Binder design against a DUF3617 family protein from Halomonas

Target sequence: MSRKTVLEVAAIMAMMGMAPVGWASGIPEQFLGFWEKQESCSKALTFGMPDTGLIIREASIMGYEQPCDLKTILASGETTLHATFSCHFPDGSEDIDYQFEKSTQGKLQYHTEGFDSDPLVRCES

Starting minibinder: MTVEEVADKLAEKVSKQVEKMLKSAPISPDGHEMLFKIYAYKFFKDYEKENPGALNEEDKEKVAKMAFAKAFEKYLKSQ

The predicted pose of the binder on its target:
């Protein structure tokens, strides 16, 4: 797709308030990282595996239980993100809605049906 | 059993489980590595429950990482 054509598509999507979904759209940078409870960061980083937190990448998340691939961004703002993920379990895949929110202090919480996380910090290696 | 022998047994279980999952669903490339990490950790935790006190603290970190590396490197070479 030419650079000029891409710009025109992006302009139309900007009129609707969104970048083109399903092309370059991904989880915004402010949500990316290795998120865990402050007191658990050292151990979680050592194993490369969060306990109650998440590793969030542009098109995927990984929790203790399962990896999930980004399916659809339903809503996105500066401090909030609502998206559907295809989460992969031993017996198959399931679509799960995640709602992420960031506090003014930069902590992250996530919510799924039946679960609300503790406030999480971005762990630094 | 040595750290390497434990890691080899865990890596075999990891490969079997993850490759089964990869055949049954389209999972992104990021998800491939994540699956190997998740199951290396899960099977390591299972090993600890089944063999309490078998590994000192230093060896615990090595076993999980070695199991992941062995299984994932084998998978990458087979692609």
């Amino acid at each position: 797709m030419s650079r000029k054509t891409v710009l025109e598509v992006a302009a139309i999507m900007a009129m609707m308030g969104m970048a083109p979904v399903g092309w370059a759209s991904g989880i915004p940078e402010q949500f990316l990282g290795f998120w865990e409870k402050q007191e658990s960061c050292s151990k979680a980083l050592t194993f490369g595996m969060p306990d109650t937190g998440l590793i969030i990448r542009e098109a995927s998340i990984m929790g203790y239980e399962q990896p999930c691939d980004l399916k659809t961004i339903l809503a996105s703002g500066e401090t909030t993100l609502h998206a559907t993920f295809s989460c992969h379990f031993p017996d198959g895949s399931e679509d799960i809605d995640y709602q992420f929110e960031k506090s003014t202090q930069g902590k992250l919480q996530y919510h799924t049906e039946g679960f609300d996380s503790d406030p999480l910090v971005r762990c630094e290696s | 059993m040595t750290v390497e022998e434990v890691a080899d047994k865990l890596a075999e279980k990891v490969s079997k489980q993850v490759e089964k999952m990869l055949k049954s669903a389209p999972i992104s490339p990021d998800g491939h590595e994540m699956l190997f990490k998740i199951y290396a950790y899960k099977f390591f935790k299972d090993y600890e429950k089944e063999n309490p006190g078998a590994l000192n603290e230093e060896d615990k970190e090595k076993v999980a990482k070695m199991a992941f590396a062995k299984a994932f490197e084998k998978y990458l070479k087979s692609q």

Every structure and binding effect described here was computed, and none was measured.

1. The first variant combined M21Q, K37I and Y41K in the binder. M21 had rested on target F89 and P90, K37 had sat near the like-charged target R57, and Y41 had lain against target F47, M49 and Y64. It ranked worse than the starting design, which remained the baseline. The variant could not be placed reliably on the target. Putting polar groups at two nonpolar contacts may have hurt, but the swaps could not be judged separately.

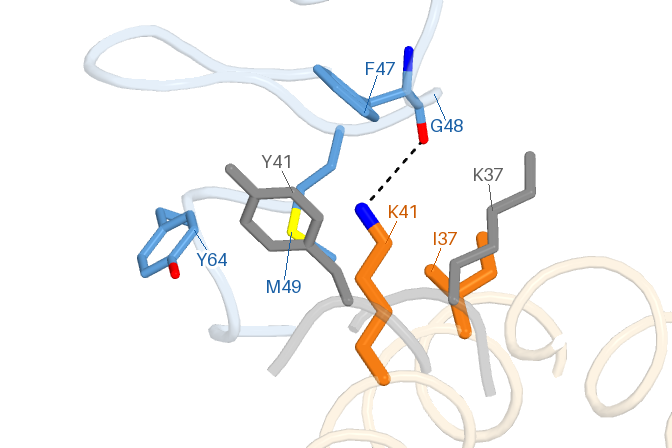
Binder swaps Y41K and K37I near target F47, G48, M49 and Y64, with old side chains in gray, new ones in orange and target residues in blue. These views use one predicted model apiece and draw its polar contacts as dashes; a bond that most other predictions lack is treated as absent in the text.

2. Y41Q alone replaced the binder's ring on target F47, M49 and Y64 with a smaller amide. Predicted binding was weaker, and the swap was dropped. No dependable pose emerged, suggesting that the starting interface relied on tyrosine to cover this largely hydrophobic patch.

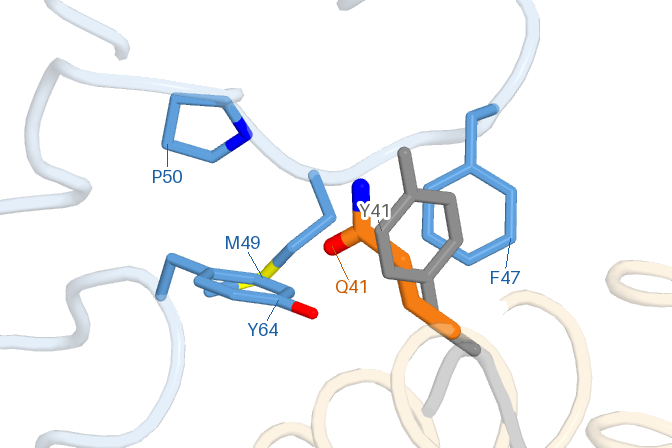
Binder Y41Q beside target F47, M49, P50 and Y64.

3. Y41I changed the same helix 2 residue, while K42R altered the neighboring lysine that formed a salt bridge with target E65. The pair ranked worse and was not kept. Its position on the target was uncertain. Retaining a nonpolar side chain at 41 and a positive charge at 42 was not enough, perhaps because shape also mattered.

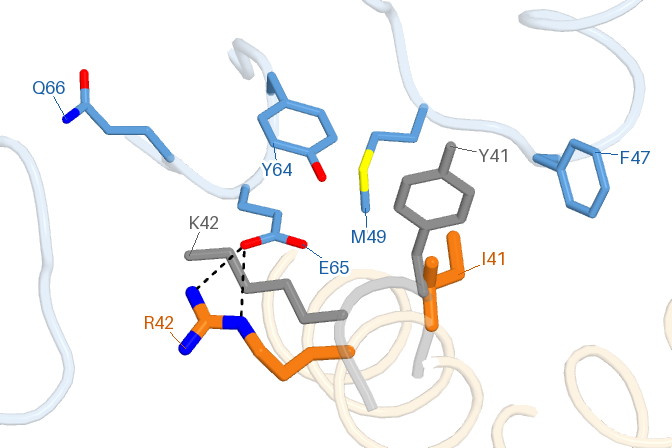
Binder Y41I and K42R with target F47, M49, Y64, E65 and Q66.

4. S28G removed a binder loop hydroxyl at a position that hydrogen-bonded to target D69 through both side chain and backbone. With it came M34I, where methionine had touched target R57, S60, I61, M62 and P67. This variant was expected to be a weaker binder and was discarded. It had no well-defined pose; either a looser loop or isoleucine's shorter reach could have been responsible.

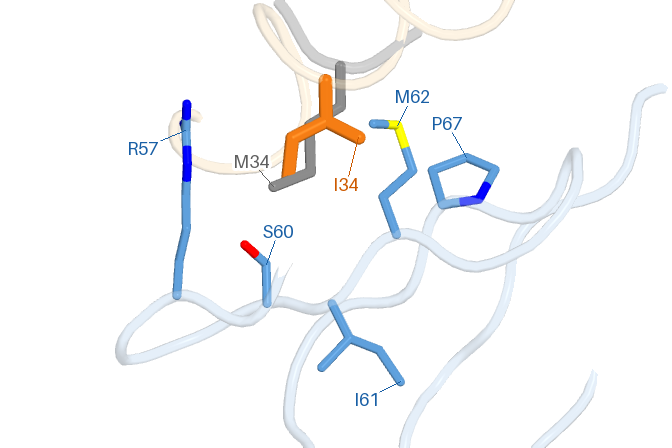
Binder M34I among target R57, S60, I61, M62 and P67.

5. L35I, Y41F and K65D came together. Binder L35 had leaned on target P67, Y41 had covered the F47 patch, and K65 had hydrogen-bonded to the backbone of target T46. The variant ranked worse, leaving the baseline unchanged. No reliable complex was predicted. Aspartate could not donate lysine's hydrogen bond, though the two conservative swaps might also have contributed.

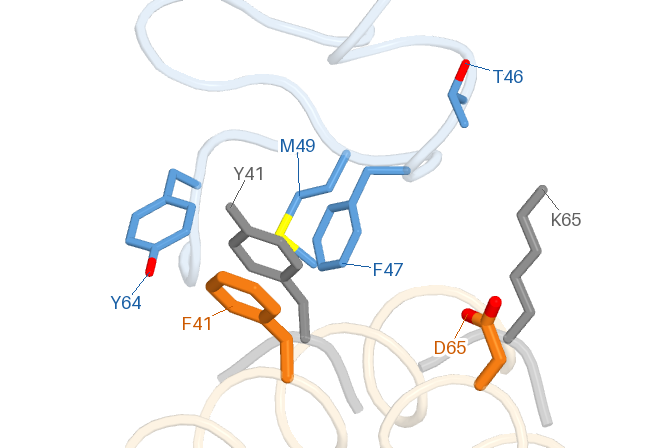
Binder Y41F and K65D near target T46, F47, M49 and Y64.

6. L35Y put an aromatic ring in place of the binder leucine that touched target P67. Predicted binding was weaker, so leucine stayed. The docking was again uncertain, and tyrosine may have been too bulky for the space beside the proline.

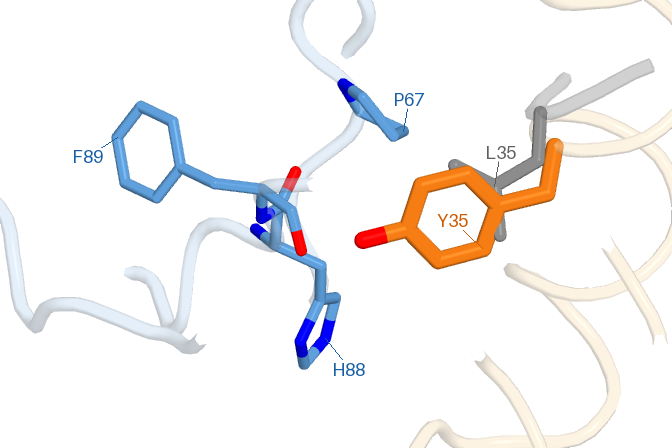
Binder L35Y with target P67, H88 and F89.

7. I38S shortened a binder residue that lay against target M49, M62, Q66 and P67, and E61I replaced a glutamate touching target T46. The variant ranked about level with the baseline and was not adopted. S38 reached only M62, I61 still met T46, and binder M34 lost S60, I61 and P67 on the target. A new salt bridge between binder K45 and target D51 may have offset the lost packing.

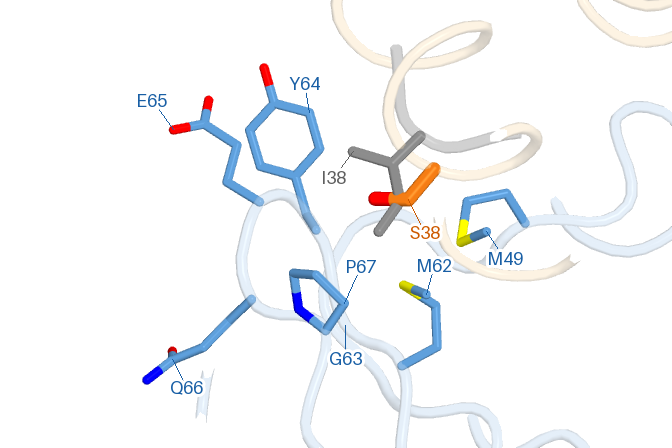
Binder I38S facing target M49, M62 and the stretch from G63 to P67.

8. A64M lengthened a helix 3 side chain of the binder that touched target F47. Predicted binding was essentially unchanged, and alanine was retained. Methionine touched the same ring and found no further partner, so the added bulk apparently offered little.

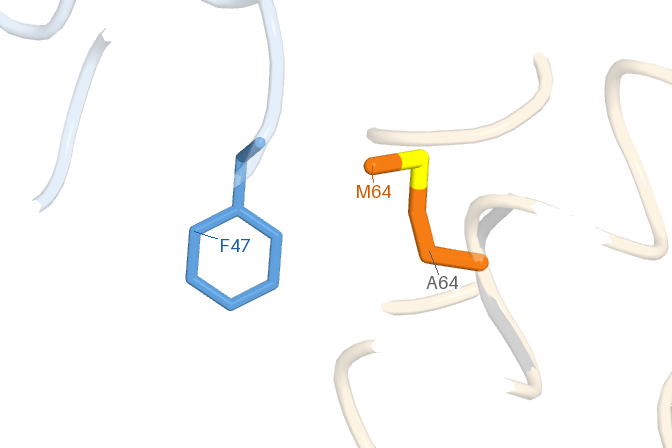
Binder A64M next to target F47.

9. M34F changed the binder methionine that met target R57, S60, I61, M62 and P67. It ranked better and became the baseline. The ring settled against target M49, P50, I55 and M62, while binder I38 gave up the two methionines and binder K37 was no longer close to target R57. A broad, rigid ring probably filled this hydrophobic surface better than a flexible chain, and less charge repulsion may have helped.

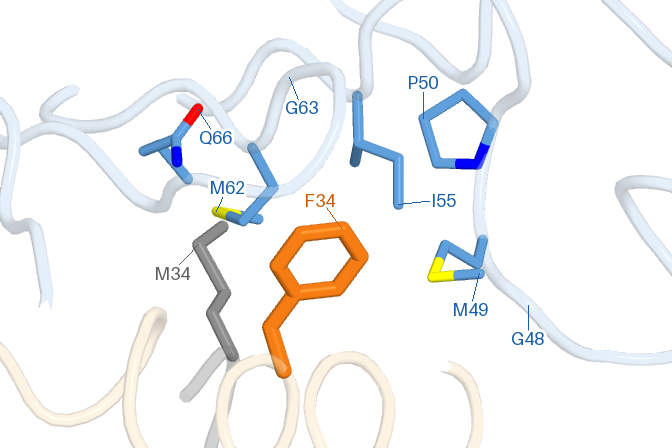
Binder M34F with target G48, M49, P50, I55, M62, G63 and Q66.

10. K37R replaced a binder lysine that now only grazed target F47, G48 and M49. Predicted binding was much stronger, and the swap was carried forward. Arginine lay against target G48 and hydrogen-bonded to its backbone. Binder D30 gained hydrogen bonds with target R57 and A59, although M21 left target F89 and P90, and S28 lost a hydrogen bond to D69. The long side chain and its flat guanidinium group likely anchored helix 2 well enough to outweigh the nearby positive charge of R57.

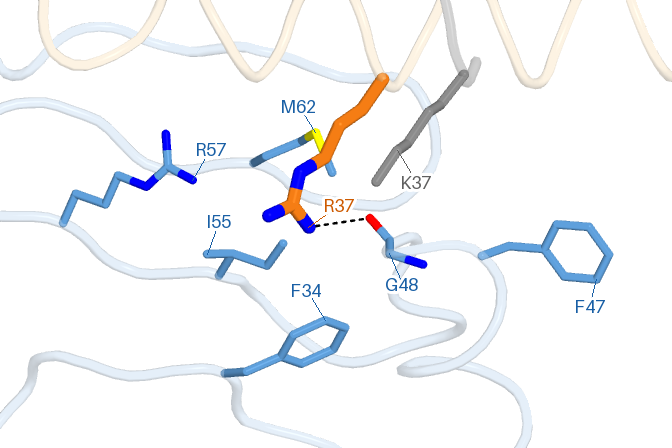
Binder K37R near target F47, G48, I55, R57 and M62.

11. G31T and F68Y were tested together. Binder G31 had only brushed target S60, and F68 had no lasting contact with the target. The variant ranked better, and both swaps entered the baseline. T31 hydrogen-bonded to target D69, while Y68 stayed off the interface. A hydroxyl donating to the carboxylate was the likelier explanation, but neither swap was tested alone.

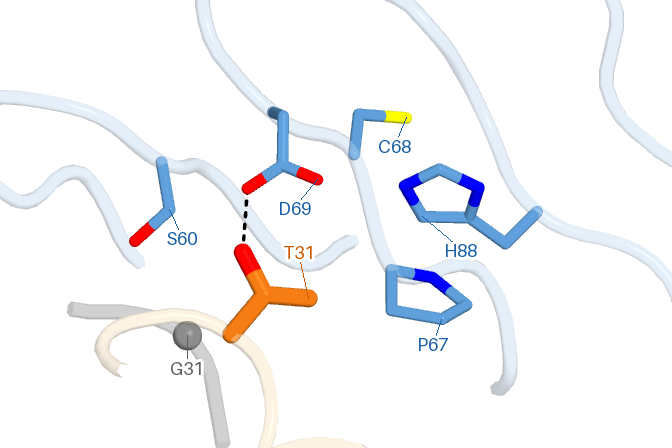
Binder G31T with target S60, P67, C68, D69 and H88.

12. The next variant carried E33M, R37Y and K65F. Binder E33 had formed a salt bridge with target R57, R37 had held G48, and K65 had made only slight contact with T46. It was expected to be a much weaker binder and was set aside. M33 scarcely reached R57, F65 had no steady partner, and Y37 hydrogen-bonded to the target F47 backbone while touching G48 and M49. Binder F34, I38 and Y41 each lost some packing. Losing both the salt bridge and the arginine plausibly explained the drop, in unknown proportions.

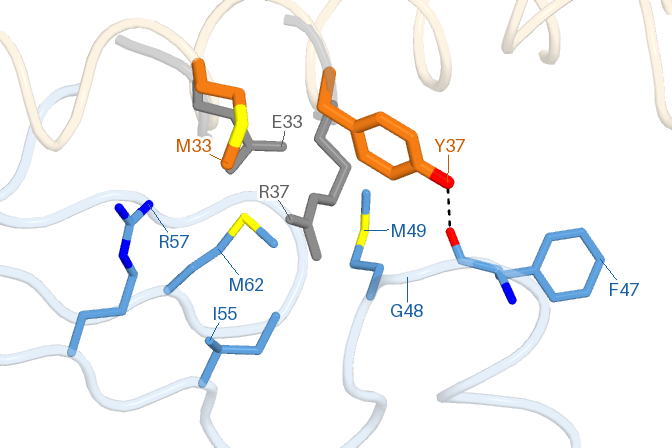
Binder R37Y and E33M with target F47, G48, M49, I55, R57 and M62.

13. R37Q alone changed the binder arginine that lay on target G48 and bonded to its backbone. It ranked worse, and arginine stayed. Glutamine kept the hydrogen bond and avoided the like charge of R57, but no longer packed against G48; binder Y41 also lost target E65. Arginine's value therefore seemed to include its length and flat surface.

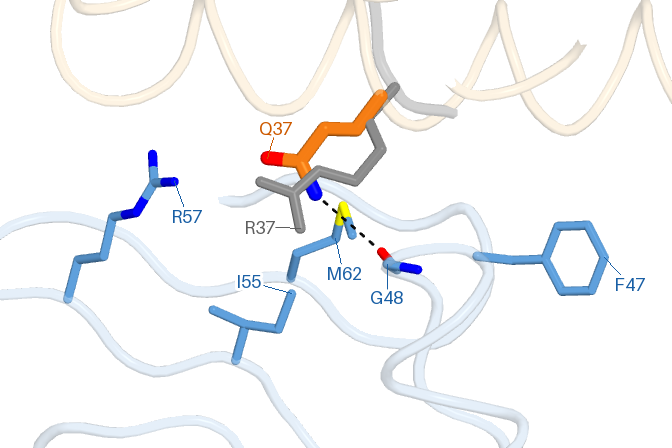
Binder R37Q near target F47, G48, I55, R57 and M62.

14. Y41Q was tried on the current baseline, where the binder tyrosine touched target F47, M49, Y64 and E65. Predicted binding was weaker, and the baseline stood. Q41 hydrogen-bonded to the F47 backbone and still touched M49, and binder T31 gained target P67. However, binder I38, E61 and A64 lost target Q66, T46 and F47, respectively. The new contacts apparently did not make up for the lost packing.

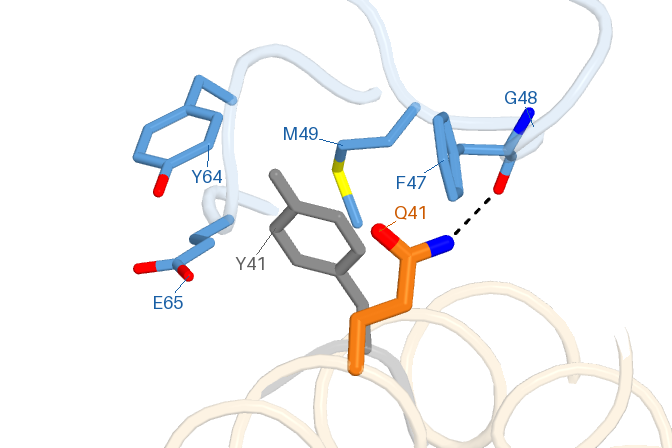
Binder Y41Q with target F47, G48, M49, Y64 and E65.

15. K13E, Y41Q and K60I were combined. Binder K13 had no persistent target contact, Y41 covered the F47 patch, and K60 only skimmed target F47. This variant ranked better and became the baseline with all three swaps. The pose shifted, and Q41 hydrogen-bonded to the F47 backbone. Binder Q17 bonded to the target P90 backbone, S24 met G92, and S28 regained its bond to D69. Binder I27 left target H88, D30 lost a bond to S60, and R37 stopped packing on G48. Since Y41Q alone had ranked worse on the same baseline, one or both companion swaps made the difference. Neither held a steady target contact, so the contacts did not show how; removing positive charge may have favored the new pose.

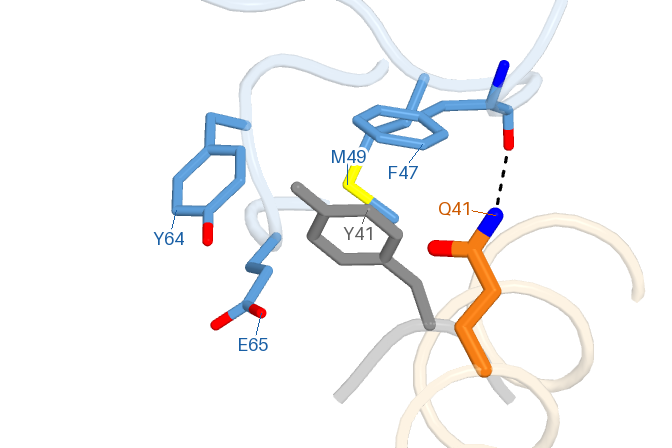
Binder Y41Q beside target F47, M49, Y64 and E65.

16. S28D and D30N changed the binder serine that hydrogen-bonded to target D69 and the aspartate that formed a salt bridge with target R57. The variant ranked far worse and was rejected. No trustworthy pose was found. Placing a negative charge beside D69 while removing one beside R57 probably spoiled the charge pairing, though the two effects were not separated.

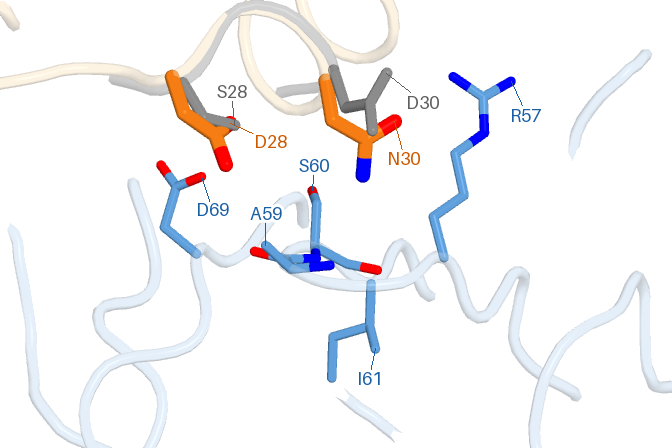
Binder D30N and S28D, with the variant laid onto the baseline's pose, near target R57, A59, S60, I61 and D69.

The best design was variant 15, carrying K13E, G31T, M34F, K37R, Y41Q, K60I and F68Y. It ranked far better than the start, and its interface was predicted with confidence.

Final sequence: MTVEEVADKLAEEVSKQVEKMLKSAPISPDTHEFLFRIYAQKFFKDYEKENPGALNEEDIEKVAKMAYAKAFEKYLKSQ

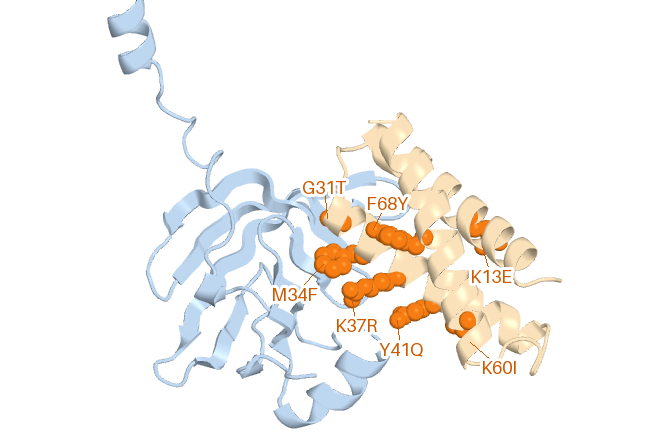
The final complex, with the target in pale blue, the binder in pale orange and side chains that differ from the start as orange spheres.

The predictions favored a hydrophobic center on binder helix 2: phenylalanine at 34 against target I55, M62 and P67, supported by L35 and I38. Around it they favored arginine at 37 for the target G48 backbone, acids at 30 and 33 for target R57, hydroxyls at 28 and 31 for target D69, and lysine at 42 for target E65. Binder Q17, M21 and S24 extended the final interface to target F89, P90 and G92. Position 41 depended on context, with tyrosine preferred except when glutamine came with E13 and I60. The predictions argued against tyrosine at 35, lysine or glutamine in place of R37, and combinations that removed an acid facing R57 or set one beside D69.